How does a small protein grip a surface that is partly oily and partly charged? Our target, a DcrB-related protein from Brenneria, presents helical leucines beside polar strands and basic side chains. Covering the leucines releases water, but burying a polar group without a partner is costly.

The target sequence: MSSSDPIRRFHEGRVTLPAGYVDRTVNVFAPNDDHAASINISRDTLQPTETLSAYIDRQVELLAQHLKGWRSDARQPVALGQTVQGECVPASYLRDGKRIWQQQAVFALTDGSVLVFTQSKNDRLSDADKALFQALLGSFIPADHQ

The starting minibinder: MEEFDFYFPSEARYQVGRELLYELEAAKSKEEAEEVFKQFEKFMESFSDEEKESARRFKEFFERRYREVTQ

The two are predicted to dock like this:
Amino acid sequence: MSSSDPIRRFHEGRVTLPAGYVDRTVNVFAPNDDHAASINISRDTLQPTETLSAYIDRQVELLAQHLKGWRSDARQPVALGQTVQGECVPASYLRDGKRIWQQQAVFALTDGSVLVFTQSKNDRLSDADKALFQALLGSFIPADHQ
Amino acid sequence: MEEFDFYFPSEARYQVGRELLYELEAAKSKEEAEEVFKQFEKFMESFSDEEKESARRFKEFFERRYREVTQ
């Protein structure tokens, strides 16, 4: 029997959410070095019949409309772990006269859930930053393979 | 010292909300704050009817901060 309860999983375990509560989990991986990029993982859901590419178009349009100095580069194919394919959006925008650089790797899972991995810092992302991000994405293991 | 504790339905919306708050707090004049408020209003228009409850707390918080920084 498949579980129909709204079970939410964390590194340490899981709970059943009370009625009227929504899981707003974002993972934040802060660097020890103030000059290193931060990484976060956020979650969303595709609209019915929406492709990953269409989802990303919709999100980039929102960002471009509202973030000062928004610039994005060509999307790049990326993988999450061994089997999930996604797209990476390199971009930058202005905050208080300083440019924030980021890349967002976006993946749609088979159930229509979306994972967004964002690496960002107050300087251009170095080759080392990009290699670290790639290694993190490559280390992904789906929960049912653990 | 108030924390940013609002739910947003997507990372993009979260980024926009966070940047709007940052710009409001960094405004150097009433005129700058008024321009940020116009952008905030435009952002709020982007929420669907189904998303409006998730945006309500952010809207109330932003409007309160606007009044505080423009006094």
């Amino acid at each position: 029997m498949s579980s129909s309860d709204p079970i939410r999983r964390f590194h340490e375990g899981r709970v059943t959410l009370p009625a009227g509560y929504v899981d707003r989990t974002v993972n934040v991986f802060a660097p020890n070095d103030d000059h290193a990029a931060s990484i976060n993982i956020s979650r969303d859901t595709l609209q019915p019949t929406e492709t990953l590419s269409a989802y990303i178009d919709r999100q980039v349009e929102l960002l471009a409309q509202h973030l000062k100095g928004w610039r994005s580069d060509a999307r790049q194919p990326v993988a999450l772990g061994q089997t999930v394919q996604g797209e990476c959006v390199p971009a930058s925008y202005l905050r208080d006269g300083k440019r924030i650089w980021q890349q967002q790797a976006v993946f749609a899972l088979t159930d229509g859930s979306v994972l967004v991995f964002t690496q960002s810092k107050n300087d251009r992302l170095s080759d080392a930053d990009k290699a670290l991000f790639q290694a993190l994405l490559g280390s992904f293991i789906p929960a049912d393979h653990q | 010292m108030e924390e940013f504790d609002f739910y947003f339905p997507s990372e993009a919306r979260y980024q926009v909300g966070r940047e709007l708050l940052y710009e409001l707090e960094a405004a150097k004049s009433k005129e700058e704050a008024e321009e940020v408020f116009k952008q905030f209003e435009k952002f709020m228009e982007s929420f669907s009817d189904e998303e409006k409850e998730s945006a309500r707390r952010f809207k109330e918080f932003f409007e309160r901060r606007y009044r505080e920084v423009t006094q």

Every structure and outcome here is computed, with nothing measured at the bench. Each step makes two substitutions in the parent sequence, the best binder so far.

Binder P9 grazes target R43 and D44, while A12 rests against target Q59 and L63. What do P to R at position 9 and A to L at position 12 do to binding?

Prediction: They impair it. No reliable pose emerges. Leucine may crowd a space suited to alanine, though arginine could share the blame.

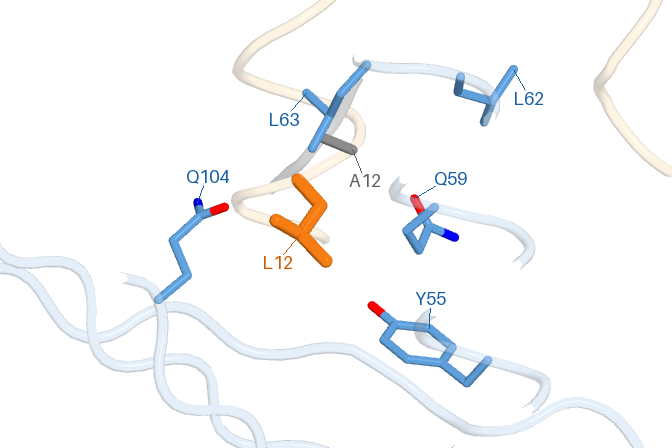
A to L at position 12 near target Q59 and L63, with the old side chain gray, the new orange and target residues blue. These views use one predicted model apiece and draw its polar contacts as dashes; some don't hold up in repeat predictions, and the text doesn't count them.

Binder P9 skirts the site, and R13 lies against target L62. After P to S at position 9 and R to W at position 13, how well does it bind?

Prediction: Probably about as well as before, so the parent stays. Serine remains peripheral, tryptophan keeps the L62 contact, and binder S46 gains a hydrogen bond to target H66. Position 13 seems tolerant.

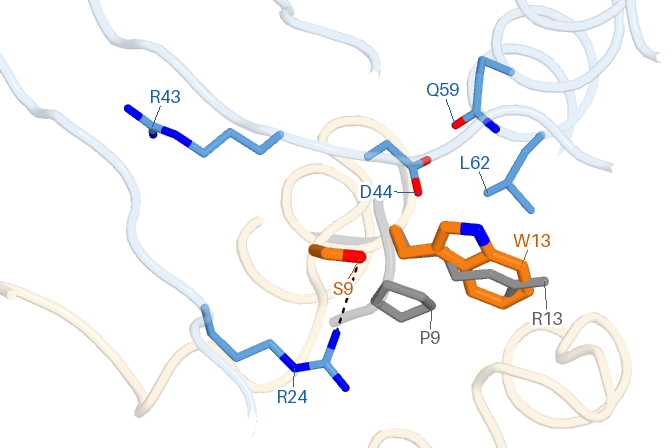
P to S at position 9 and R to W at position 13, with target R43, D44 and L62.

Binder V16 touches target H66 and L67, and R18 sits near the like charge of target R95. Following V to N at position 16 and R to W at position 18, how does the binder compare?

Prediction: It binds far worse, with no dependable pose. A polar amide plausibly suits this oily patch poorly, but tryptophan's share is unknown.

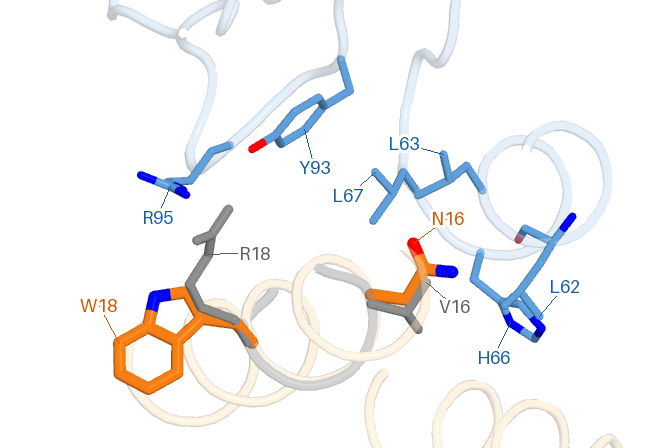
V to N at position 16 and R to W at position 18, overlaid on the earlier pose near target L67 and R95.

Binder E19 hydrogen-bonds to target Y93 and pairs with R95, while E23 pairs with target K68. Do E to Q at position 19 and E to D at position 23 affect binding?

Prediction: They seem to: binding weakens, and the pose is uncertain. Neutralizing one acid and shortening the other may compromise both salt bridges.

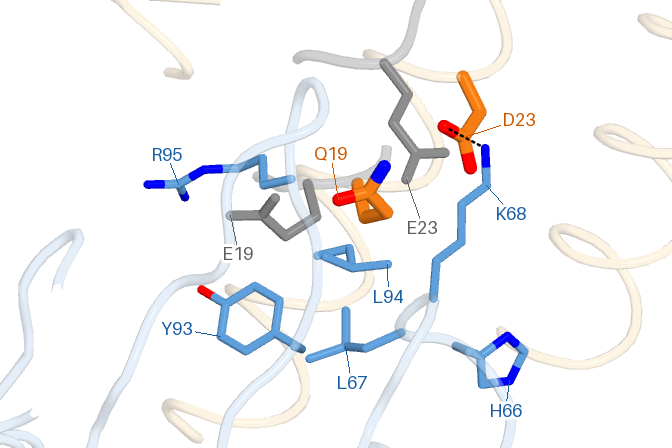
E to Q at position 19 and E to D at position 23, with target K68, Y93 and R95.

Binder R18 neighbors target R95, and F43, on the second helix, leans on target H66. What do R to Y at position 18 and F to L at position 43 do?

Prediction: They impair binding and leave no trustworthy pose. Losing the aromatic ring may outweigh any relief of charge repulsion.

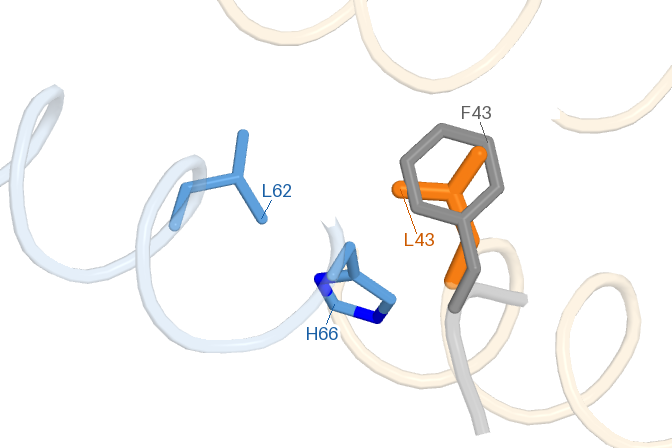
F to L at position 43, with target L62 and H66.

Binder R13 meets target L62, and V16 meets target H66 and L67. After R to K at position 13 and V to I at position 16, how well does it bind?

Prediction: Probably better than before, and this becomes the parent. Lysine retains L62, while isoleucine reaches target L62 and L63 as well as H66 and L67. Its extra carbon may fill the patch, though the substitutions are not separated.

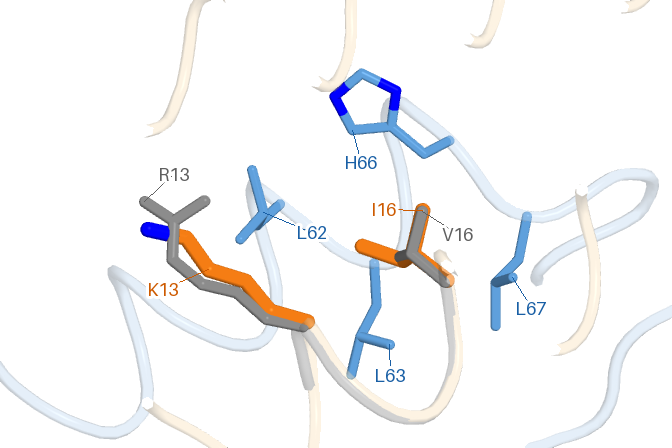
V to I at position 16 and R to K at position 13, with target L62, L63, H66 and L67.

Neither binder F8, in a loop, nor S54, on the third helix, touches the target steadily. Following F to M at position 8 and S to E at position 54, how does the binder compare?

Prediction: It binds better than the parent, and both carry forward. Methionine makes no lasting contact, but glutamate forms a salt bridge with target R24, the more visible explanation.

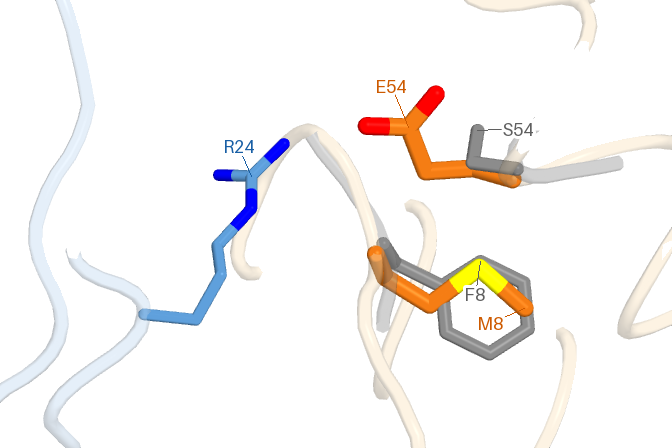
S to E at position 54 and F to M at position 8, with target R24.

Binder F43 contacts target H66, whereas F61, on the third helix, has no steady target partner. Do F to L at position 43 and F to L at position 61 affect binding?

Prediction: They seem to: binding weakens greatly. L43 still touches H66, and binder E19 gains a hydrogen bond to target Y93, so contacts do not explain the loss. The binder's own packing might suffer.

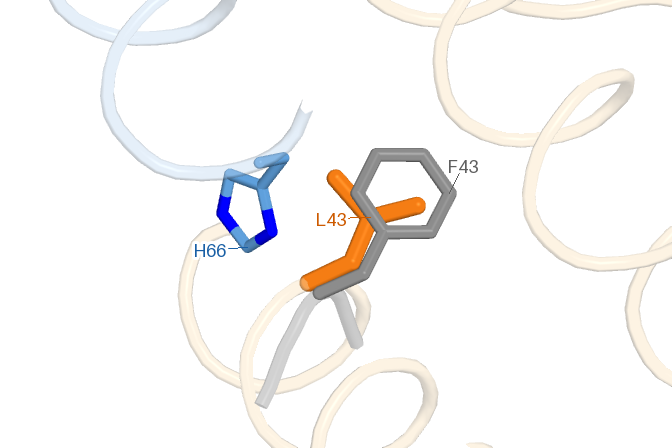
F to L at position 43 beside target H66.

Binder E11 hydrogen-bonds to target S42 and touches V116, while E23 now rests against target K68. What do E to M at position 11 and E to D at position 23 do?

Prediction: They impair binding. M11 trades S42 for target Q59 and Q104, with backbone hydrogen bonds to Y55 and Q59, and D23 pairs with K68. However, binder E54 loses target R24, and E19 stops packing against target R95, suggesting an unfavorable shift.

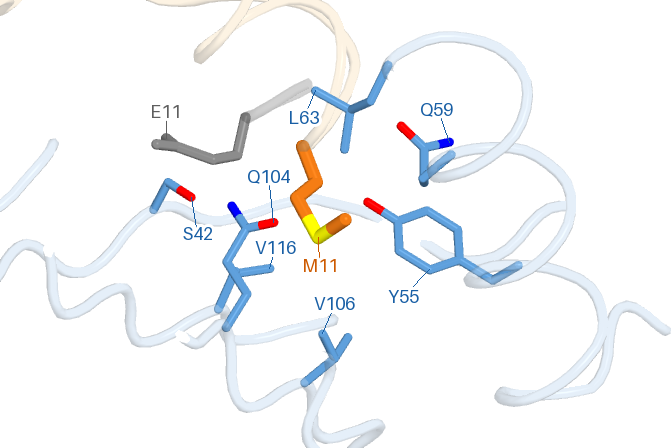
E to M at position 11, with target S42, Y55, Q59, Q104 and V116.

Binder S10 hydrogen-bonds to target Q59, and F43 sits against target H66. After S to Q at position 10 and F to N at position 43, how well does it bind?

Prediction: Probably much less well than before, with no credible pose. Glutamine may overshoot serine's partner, and asparagine gives up the aromatic surface.

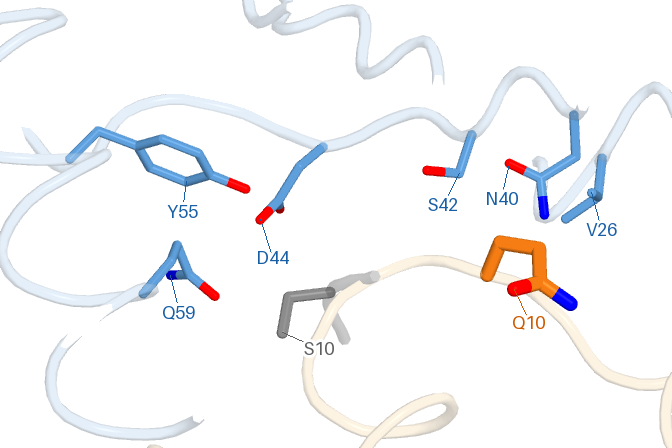
S to Q at position 10, overlaid on the earlier pose near target Y55 and Q59.

Binder K13 lies on target L62, and Q39, on the second helix, brushes target K68. Following K to H at position 13 and Q to R at position 39, how does the binder compare?

Prediction: It binds better and becomes the parent. Histidine keeps L62. Arginine packs against K68 despite their like charges and hydrogen-bonds to the backbone of target H66, which may outweigh the repulsion. Binder A12 also gains a backbone hydrogen bond to target Q59.

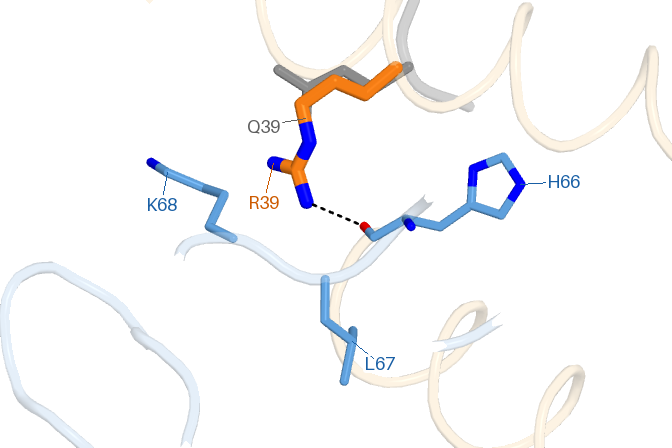
Q to R at position 39, with target H66, L67 and K68.

In the binder's loop, Y7 touches target V22, and E11 hydrogen-bonds to target S42 and, through backbone, D44. Do Y to E at position 7 and E to P at position 11 affect binding?

Prediction: They seem to: binding improves, and both are kept. E7 lies against target R24, and proline nestles against target S42, R43, D44 and V116. Binder Y14 gains target V26, and E54 recovers its R24 salt bridge. Proline may steady the approach to the first helix.

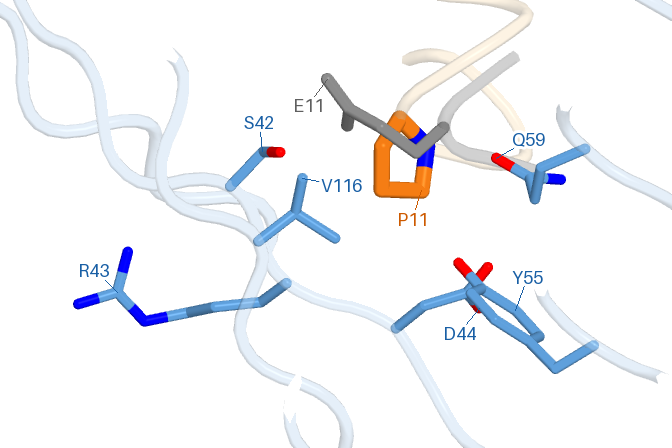
E to P at position 11, with target S42, R43, D44 and V116.

Binder I16 spans target L62, L63, H66 and L67, while R18 lies near target R95. What do I to M at position 16 and R to D at position 18 do?

Prediction: They impair binding severely. Methionine loses L62 and L63, and aspartate scarcely reaches R95. A flexible chain probably fills this patch less snugly, and the charge reversal earns no salt bridge.

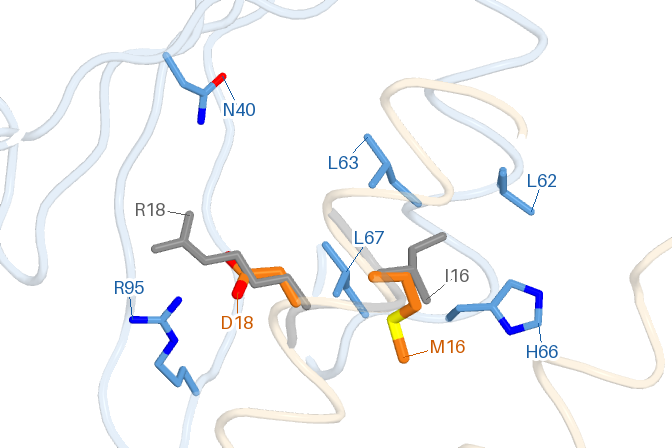
I to M at position 16 and R to D at position 18, with target L62, L63 and R95.

Binder P9 skims target R24 and D44, and E23 pairs with target K68. After P to K at position 9 and E to Q at position 23, how well does it bind?

Prediction: Probably much less well than before. Glutamine loses the salt bridge and only grazes target L94 and R95. Lysine adds positive charge near target R24 and R43, which could compound the loss.

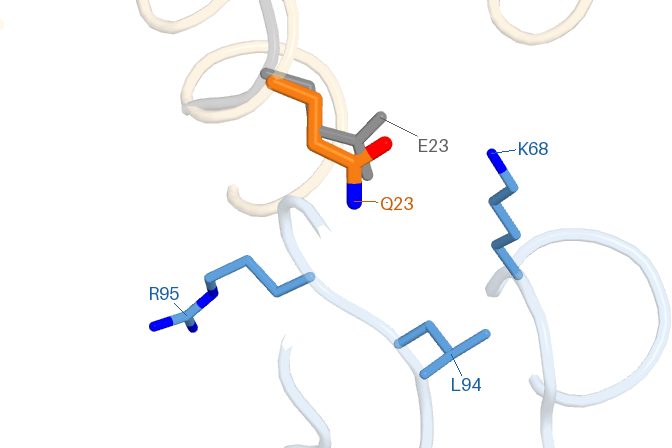
E to Q at position 23, with target K68, L94 and R95.

Binder E7 touches target R24, and P11 covers target S42, R43, D44 and V116. Following E to V at position 7 and P to V at position 11, how does the binder compare?

Prediction: It binds worse. V7 touches target V22 and R24, and V11 gains a backbone hydrogen bond to D44 but loses R43. Binder E54's salt bridge also disappears, perhaps because a looser loop shifts this edge.

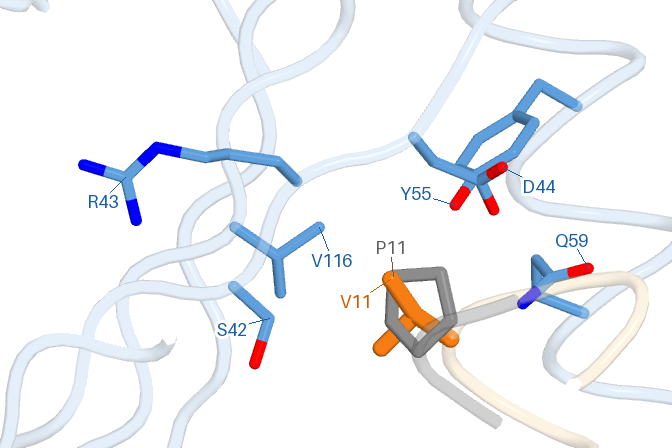
P to V at position 11, with target S42, R43, D44 and V116.

Binder P9 is peripheral, while Q15 touches target L63 and L67 and hydrogen-bonds to Q102 and Q104. Do P to N at position 9 and Q to R at position 15 affect binding?

Prediction: They seem to: binding weakens sharply. Asparagine stays at the margin. Arginine forfeits both hydrogen bonds and L67 and approaches positively charged target R95, a likely cause.

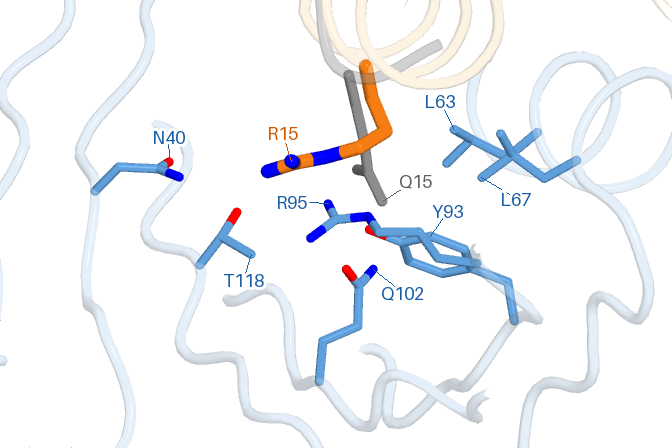
Q to R at position 15, with target L63, L67, R95 and Q102.

The best design carries E7, M8, P11, H13, I16, R39 and E54. It has a confidently modelled interface and is predicted to bind far better than the start.

Its sequence: MEEFDFEMPSPAHYQIGRELLYELEAAKSKEEAEEVFKRFEKFMESFSDEEKEEARRFKEFFERRYREVTQ

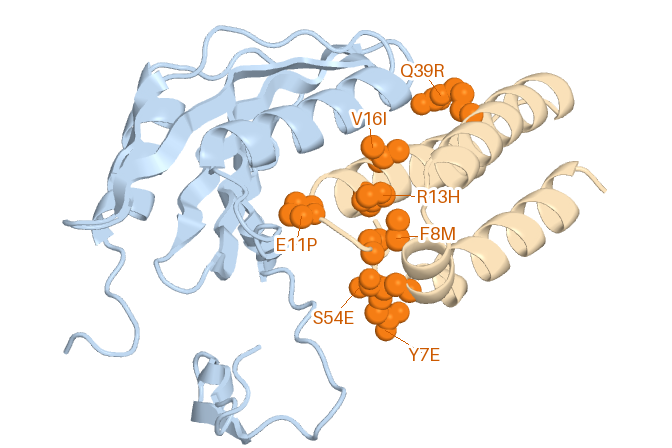
The final complex, target pale blue and binder pale orange, with side chains changed from the start as orange spheres.

So what does this target want? The predictions favor small A12 and branched I16 against its helical leucines, with aromatic F43 at its H66. They favor neutral hydrogen bonders, binder S10 for target Q59 and Q15 for target Q102 and Q104, and proline at 11 against the strands. Binder glutamates 19, 23 and 54 match target R95, K68 and R24, while binder R39 reaches the target backbone. Position 13 accepts varied side chains.

Because substitutions came in pairs, the cautions are tentative. The predictions disfavor bulk at binder positions 10 and 12, polar or flexible chains at 16, positive charge at 9 or 15, neutralizing 19 or 23, and removing the ring at 43. Even binder R18, despite its like-charged neighbor, is never replaced in a design predicted to bind better.